Designing a nanobody against ureidoglycolate lyase

A surface made mostly of loops, with nonpolar side chains scattered among charged ones, poses a chemical problem: a binder must cover the greasy parts without leaving polar groups stripped of water and unpaired. The site considered here, on bacterial ureidoglycolate lyase, is such a surface. All structures and binding outcomes below are computed, not measured.

Target sequence: MSQPITLTIEPLTQTAFAPYGDVIETEDRDSMPMNAGMAQRFHALADVDVIGEEGRGIISLVEAKLFEMPKTVTFVERHPLGSQAFIPMDDTPFLVVVAPPTDKVDLNQMKAFITNGRQGINYHRGTWHHVLLTPFAPMRFICVDRAGKGNNCEEFWFSEGEQPYLSQS

Starting nanobody: QVQLQESGGGLVQAGGSLRLSCAASGSISSILGMGWYRQAPGKQRELVAVIFRREPNYADSVKGRFTISRDNAKNTVYLQMDSLRPEDTAVYYCNAAILADRLRFYWGQGTQVTVSS

In silico complex, binder last:
């Protein structure tokens, strides 16, 4: 029988995150001047992807409480009708757990990442993900995702002996 | 490899105080955060306090009674526990989040705190 997968938590990079979504950051990204050189625009770091009846992009604030670590990953969820961005309003790192947007959760492609305090994320439509994990401080996020009709939340719950385990010493 | 060593536990009467210490040793790279968890018999381990950089955060059950602090030069975290109650009785575990090529969470062996009524 299979044993639970141990997920190591690696630094978030655009290259590593590409199968799951976009990294929202300014470091090493192209920009263009605006306002007569008084500002820099880091253009189109992510697309807001919205489909389905009455679908529209919306902006929300999320206040995340201090999250206990380490954890097993008890479930993942996905949003089949839209992308979902989380842009921290704090300079504190947070953790994400993802799997590619396949019809079934692909355990061999599950990954865990830690942000560097200057990064947000955008899950591509259908990307499987666990809840945001904020183990260092409570955090506030700008969330950009979809409102509209239809079922935009699908969940997959792991059996107790099969829950992926986040790395420990 | 990293080792965490707790000290300062013991028996104390309700209303009393204790100060826990935890020192990290070994191949220490970047310590992002340190904290304290506790586990009472038959219960799940729960967060007590965490400190990231210089910002402390506390579980609601200990706010105003416990104070976490950190000495970065010594890679040591402290938990000052005042106004202790019998429900604070637990094994207290030190925790450190250390980032090298990967983020890892390290745990101490625990120190018993017993608060008598």
């Amino acid at each position: 029988m299979s044993q639970p997968i141990t997920l190591t938590i690696e630094p978030l990079t655009q290259t590593a995150f590409a199968p799951y979504g976009d990294v929202i950051e300014t470091e090493d990204r192209d920009s263009m001047p605006m306002n007569a050189g008084m500002a820099q625009r880091f253009h189109a770091l992510a697309d807001v992807d919205v489909i389905g009846e009455e679908g529209r992009g919306i902006i929300s604030l999320v206040e995340a409480k201090l999250f206990e670590m380490p954890k097993t990953v008890t479930f993942v969820e996905r949003h089949p009708l839209g992308s979902q961005a989380f842009i921290p309003m704090d300079d504190t790192p947070f953790l994400v757990v993802v799997a590619p947007p396949t019809d079934k959760v692909d355990l061999n492609q599950m990954k865990a990442f830690i942000t560097n305090g200057r990064q947000g994320i955008n899950y591509h439509r259908g990307t499987w993900h666990h809840v945001l994990l904020t183990p260092f401080a409570p955090m506030r996020f700008i969330c950009v995702d979809r409102a509209g009709k239809g079922n935009n939340c699908e969940e997959f719950w792991f059996s107790e002996g099969e829950q992926p385990y986040l790395s420990q010493s | 490899q990293v080792q965490l060593q707790e000290s300062g536990g013991g028996l104390v009467q309700a209303g009393g105080s204790l100060r826990l210490s935890c020192a990290a040793s070994g191949s220490i790279s970047s310590i992002l955060g340190m904290g304290w968890y506790r586990q009472a018999p038959g219960k799940q381990r729960e967060l007590v306090a965490v400190i990231f950089r210089r910002e402390p955060n506390y579980a609601d059950s200990v706010k105003g009674r416990f104070t976490i602090s950190r000495d970065n030069a010594k890679n040591t975290v402290y938990l000052q526990m005042d106004s202790l109650r019998p429900e604070d009785t637990a094994v207290y575990y030190c925790n450190a989040a250390i980032l090298a090529d990967r983020l890892r969470f390290y745990w101490g062996q625990g120190t018993q705190v017993t608060v008598s009524s």

Numbering is sequential along each chain and follows no antibody scheme. Substitutions are always in the binder, whose variable loops are CDR1, CDR2 and CDR3.

In the starting model, the binder's CDR3 lies against the target's Thr8, Ile9, Met69, Ile114 and Ser169, while CDR2 meets the target's Asp91, Thr92 and Pro93. All three loops touch the target's Phe136, and the framework rests on its Leu66 and Glu68. Each candidate is made from the best design so far and compared with it.

1. What does Arg102Tyr + Leu103Trp + Phe105Ile + Tyr106Gln do in CDR3? The candidate ranks far worse and has no reliable pose. In the starting binder, Arg102 lies on the target's Thr8, Phe105 on Met69, and Leu103 on Ile9 and Ile114, with its backbone hydrogen-bonded to that of Ile9. Reshaping these side chains together may spoil the loop's fit, but none can be singled out. The starting design stays.

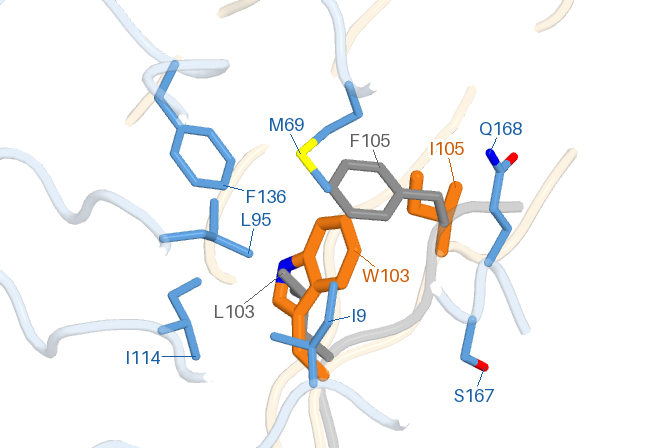
Leu103Trp and Phe105Ile near the target's Ile9, Met69 and Ile114, with old side chains gray, new ones orange and target residues blue. The close-ups each come from a single predicted structure, whose polar contacts are dashed; the text follows the consensus of the predictions, so the two can differ.

2. How does Phe105Trp + Tyr106His fare in the same loop? Predicted affinity is about the same. Trp105 still covers the target's Met69, and its backbone bonds to that of Gln168 instead of to Ser169. His106 gives up a marginal touch on Ser169. The binder's Val50 also gains the target's Phe136, and Leu99 gains Ile114. A larger ring appears tolerated at 105, but neither substitution is kept.

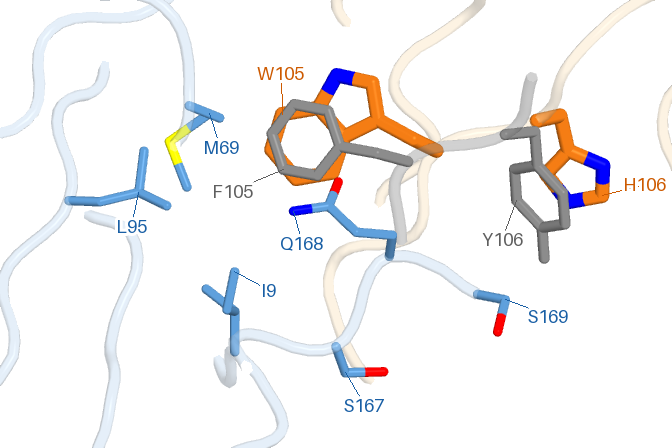
Phe105Trp and Tyr106His beside the target's Met69, Gln168 and Ser169.

3. What follows from Arg102Leu + Leu103Ile in CDR3? This is a far poorer predicted binder, with no trustworthy placement on the target. Isoleucine is as nonpolar as leucine but branches closer to the backbone, which could disturb the pairing with the target's Ile9. Losing the long, charged arginine beside Thr8 could also be responsible. Both are discarded.

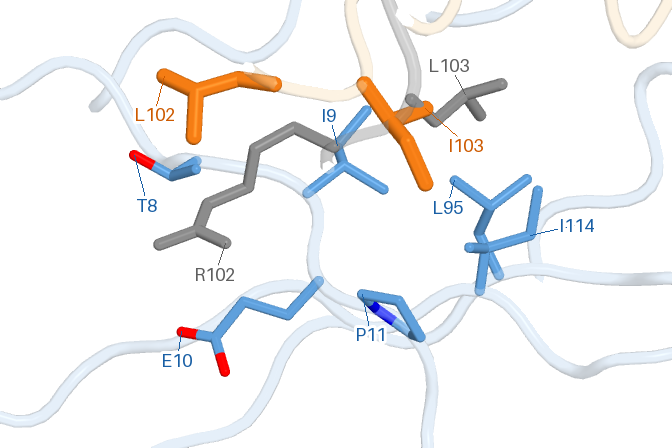
Arg102Leu and Leu103Ile near the target's Thr8, Ile9 and Ile114.

4. How does the calculation treat Asn57Ser + Phe105Tyr, in CDR2 and CDR3? It favors the pair, and both are carried forward. The smaller Ser57 leaves the target's Ala137 and Pro138 for Leu66. Tyr105 stays on Met69, adds packing against Gln168 and pairs with that residue's backbone. The binder's Val50 and Leu99 reach the target's Phe136 and Ile114. Candidate 2 had those contacts and the backbone bond too, so the advantage may lie in the extra packing on Gln168 or in the serine.

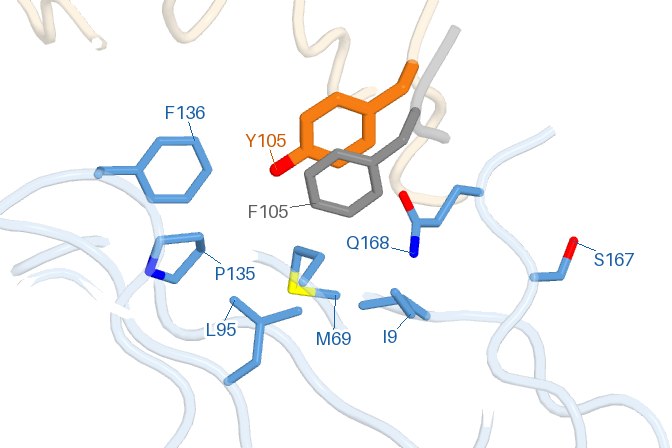
Phe105Tyr among the target's Met69, Phe136 and Gln168.

5. What comes of Pro56Gly + Ile98Thr, also in CDR2 and CDR3? The modelled interaction gets stronger, and this becomes the best design so far. Neither position holds a lasting contact with the target before or after, so contacts do not explain the gain. Glycine frees a backbone that proline restricts, and threonine is more polar than isoleucine, so an effect on loop shape is possible.

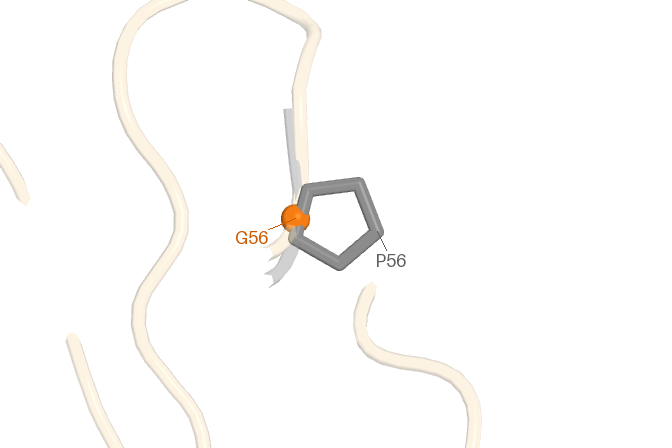
Pro56Gly, with no target residue near enough to be drawn.

6. What is the effect of Ile28Thr + Gly33Ala + Phe52Tyr + Asp101Glu, spread over all three loops? The candidate ranks better, and all four are kept. Ala33 puts a methyl group against the target's Phe136, where glycine made no steady contact. Tyr52 leaves Phe136, stays on Thr92 and Pro93, and hydrogen-bonds to the backbone of Asp91, plausibly through its new hydroxyl. The binder's Ser57 now meets the target's Ala137. Thr28 remains out of contact, and Glu101, like the aspartate, only grazes the target's Glu10 and Pro11. Ala33 and Tyr52 are the likeliest contributors, though neither is tested alone.

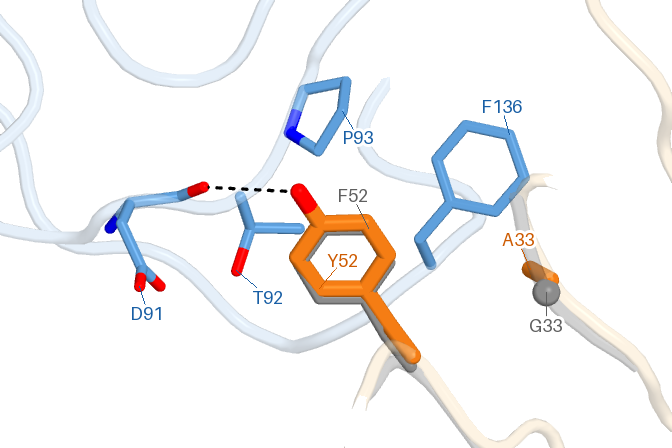
Gly33Ala and Phe52Tyr beside the target's Asp91, Thr92, Pro93 and Phe136.

7. How does CDR3 respond to Ala97Val + Arg104Pro? Predicted affinity is far lower, and the binder adopts a different pose. Val97 still touches the target's Phe136, but Pro104 lies on Glu68, whereas the arginine lay on Ser169. Valine may crowd Phe136, or proline may bend the backbone between the binder's Leu103 and Tyr105. Neither is adopted.

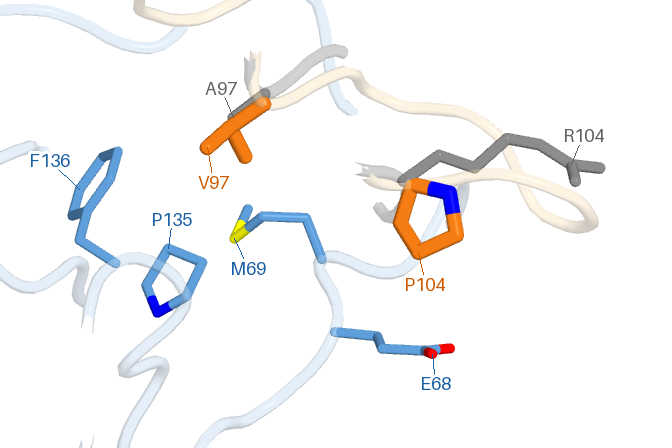
Ala97Val and Arg104Pro near the target's Glu68, Met69 and Phe136, with the two designs superimposed.

8. Where does Tyr52Phe + Tyr105Asn lead? The pair is strongly disfavored by the calculation and is dropped. The pose shifts, taking Phe52 from the target's Asp91, Thr92 and Pro93 over to Ile9, Pro11 and Ile114. Asn105 bonds to the backbone of the target's Pro135, abandoning Met69 and Gln168. Earlier designs sit well with Phe52, which suggests that losing the ring at 105 is the greater problem.

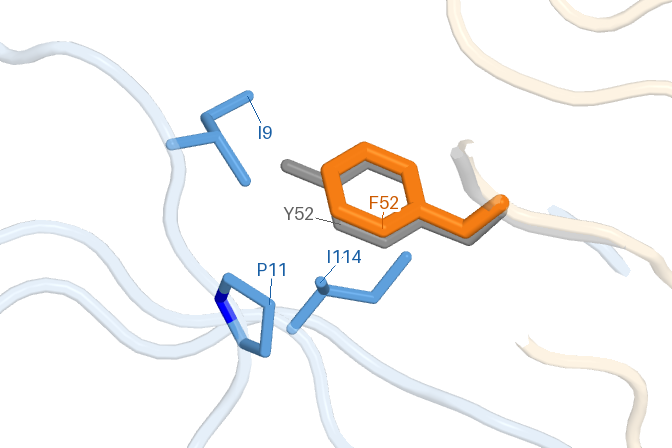
Tyr52Phe with the target's Ile9, Pro11 and Ile114, the two designs overlaid.

9. What happens at the same positions with Tyr52Thr + Tyr105Arg? The modelled interaction gets much weaker, so both tyrosines stay. The short Thr52 only brushes the target's Thr92 and Phe136. Arg105 keeps the backbone pairing with Gln168 and adds a hydrogen bond to it, but no longer covers Met69. The binder's Leu47 loses the target's Glu68, while Arg54 gains a salt bridge to Asp91. These new polar contacts apparently cannot replace the packing of the rings.

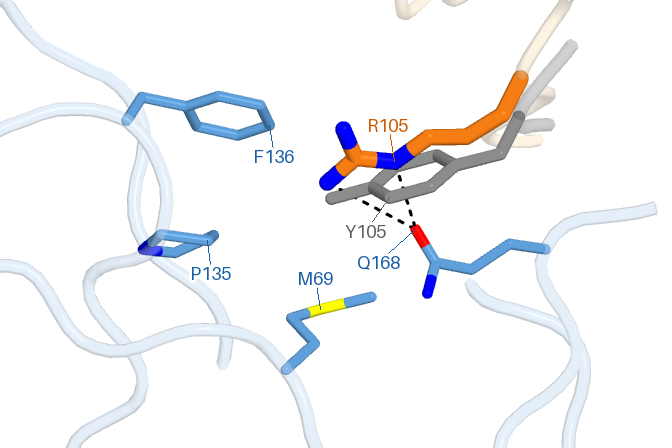
Tyr105Arg near the target's Met69, Pro135 and Gln168.

10. What does Arg53Trp + Tyr58Met do in CDR2? It ranks worse and is set aside. The binder's Arg53 forms a salt bridge with the target's Asp91, though it also sits near the like-charged Arg118. Trp53 finds no stable contact, and Ser57 slips off the target's Ala137. Met58 skims the target's Leu66, as the tyrosine did. A bulky ring may be a poor match for this charged edge.

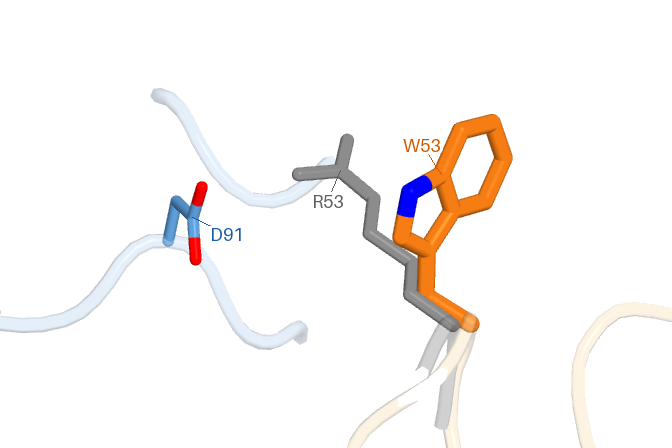
Arg53Trp and the target's Asp91.

11. How does Arg53Lys + Glu55Asn compare? The calculation shows no clear preference, and the best design so far stands. Lys53 preserves the salt bridge to the target's Asp91 without the close approach to Arg118, and position 55 stays out of contact. The binder's Ser57 again leaves the target's Ala137, so that contact seems dispensable.

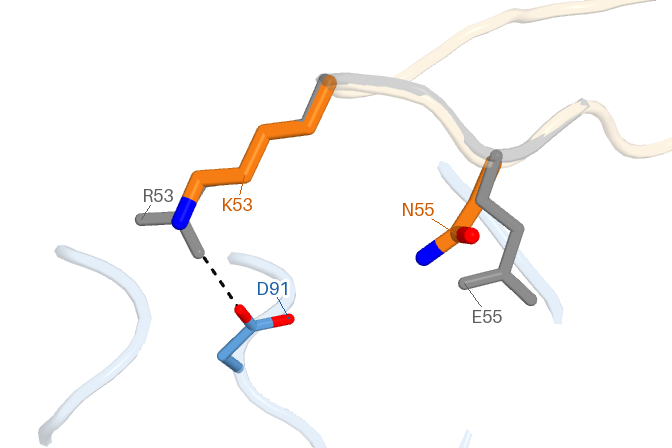
Arg53Lys and Glu55Asn, shown with the target's Asp91.

12. What results from Arg53Gln + Tyr58Pro? Predicted affinity is essentially unchanged, and neither is retained. Neutral Gln53 makes only glancing contact with the target's Asp91, as Pro58 does with Leu66. The binder's Ser57 and Ala97 lose the target's Ala137 and Phe136, respectively. The salt bridge therefore looks optional, perhaps because arginine's attraction to Asp91 is partly offset by repulsion from Arg118.

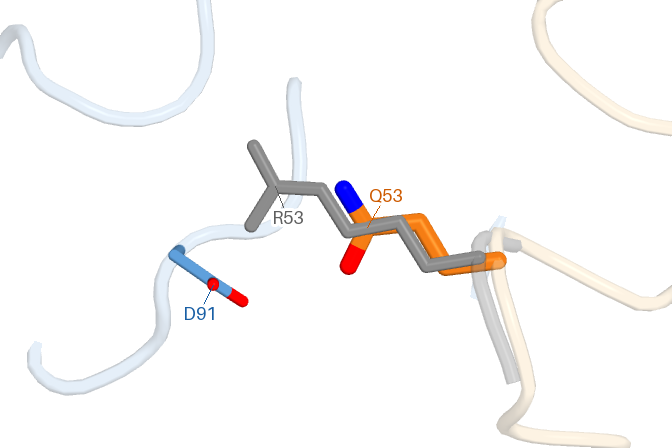
Arg53Gln next to the target's Asp91.

13. What about Arg53Tyr + Tyr58Trp? The result is a poorer predicted binder, which is not kept. Tyr53 makes no lasting contact, Trp58 hardly reaches the target's Leu66, and Ser57 leaves Ala137. Since glutamine is tolerated at 53, lost charge alone is an unlikely cause. Aromatic side chains seem to suit this position less than flexible polar ones, although position 58 changes alongside both rings tried.

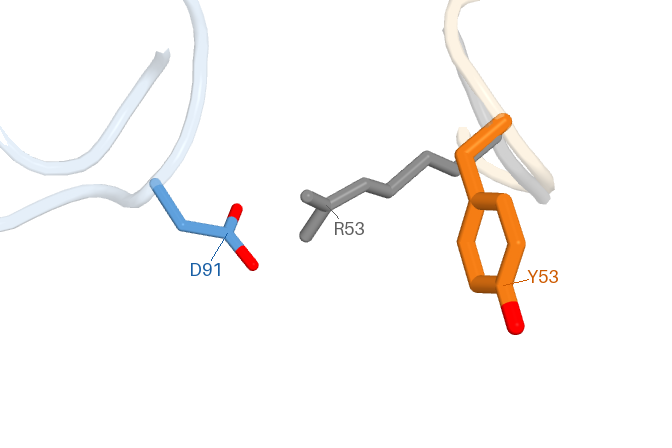
Arg53Tyr, drawn with the target's Asp91.

14. How does Arg53Lys + Gly56Ala + Ala100Arg + Arg104Thr fare across CDR2 and CDR3? It ranks about level, and none of the four is carried forward. Lys53 pairs with the target's Asp91, Ala56 stays clear, Arg100 only skims Pro11, and Thr104 rests on Ser169 as arginine did. The binder's Ser57 trades the target's Ala137 for Leu66, and Leu103 adds Leu95. Position 104 apparently needs no positive charge, so charge loss probably does not explain candidate 7.

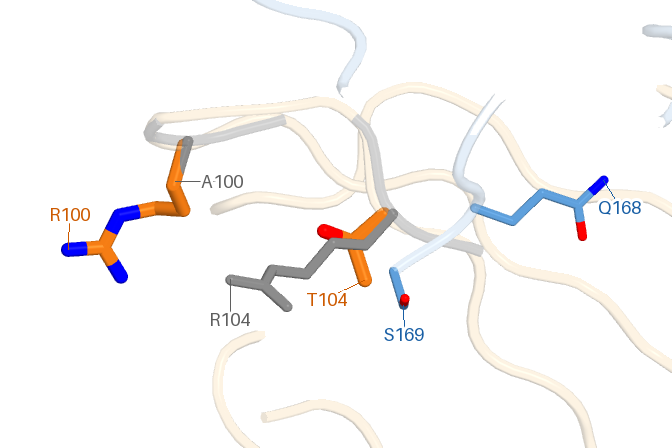
Ala100Arg and Arg104Thr, with the target's Gln168 and Ser169.

15. What is the outcome of Tyr52Asn + Leu103Ala? Predicted affinity falls steeply, no dependable pose emerges, and the pair is rejected. Alanine is probably too short to span the target's Ile9 and Ile114, and asparagine has no ring to lay on Thr92 and Pro93. Two separate parts of the interface are trimmed at once, so their shares of the loss are unknown.

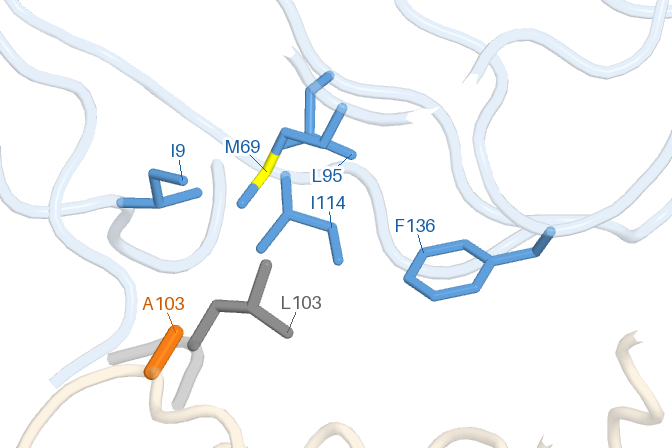
Leu103Ala, overlaid on the earlier design's pose, near the target's Ile9, Leu95 and Ile114.

16. What does Leu32Ile + Ser57Met + Ala100Asn + Tyr105Asn bring to the three loops? The calculation heavily disfavors it and cannot place the binder with confidence, so nothing is kept. Beforehand, the binder's Leu32 lies on the target's Pro93 and Phe136, Ser57 on Ala137, and Tyr105 on Met69 and Gln168, while Ala100 just reaches Pro11. Asn105 recalls candidate 8, but altered branching at 32 or added bulk at 57 could also interfere.

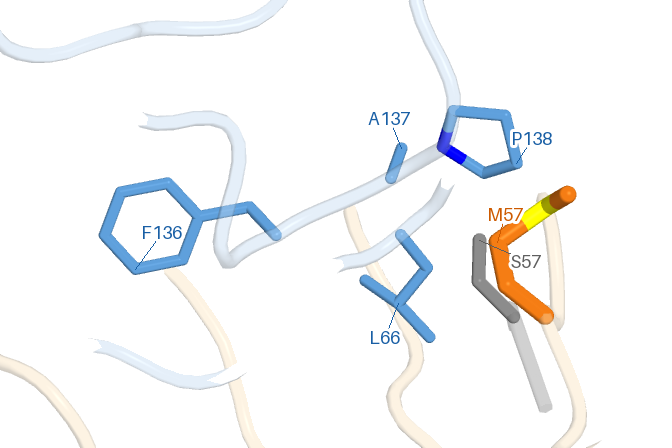
Ser57Met near the target's Leu66, Ala137 and Pro138.

The best design overall is candidate 6, which ranks far better than the start and has a confidently predicted interface. It carries Ile28Thr + Gly33Ala + Phe52Tyr + Pro56Gly + Asn57Ser + Ile98Thr + Asp101Glu + Phe105Tyr.

Final sequence: QVQLQESGGGLVQAGGSLRLSCAASGSTSSILAMGWYRQAPGKQRELVAVIYRREGSYADSVKGRFTISRDNAKNTVYLQMDSLRPEDTAVYYCNAATLAERLRYYWGQGTQVTVSS

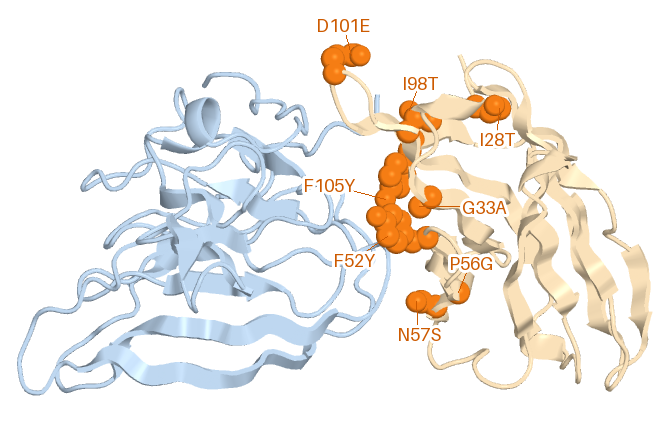
The final complex, with the target pale blue, the binder pale orange and the side chains that differ from the start as orange spheres.

What does this target want from a binder? Since substitutions always come in groups, preferences at single positions are inferences. The predictions favor leucine at binder position 103, lying on the target's Ile9 and Ile114 and pairing with the backbone of Ile9. They favor aromatic rings at 105, over the target's Met69, and at 52, over Thr92 and Pro93. The best design has tyrosine at both.

Around the target's Phe136, the favored design places the binder's nonpolar Leu32, Ala33, Val50 and Ala97. It also keeps Arg102 on the target's Thr8, Leu99 on Pro11 and Ile114, and framework Tyr37 and Leu47 on Glu68. Beside the target's Asp91, binder position 53 accepts arginine, lysine or glutamine.

The predictions argue against replacing Leu103, removing the rings at 52 or 105, putting a ring at 53, or combining valine at 97 with proline at 104. Overall, they favor preserving the nonpolar packing and adding hydrogen bonds where that packing can stay in place.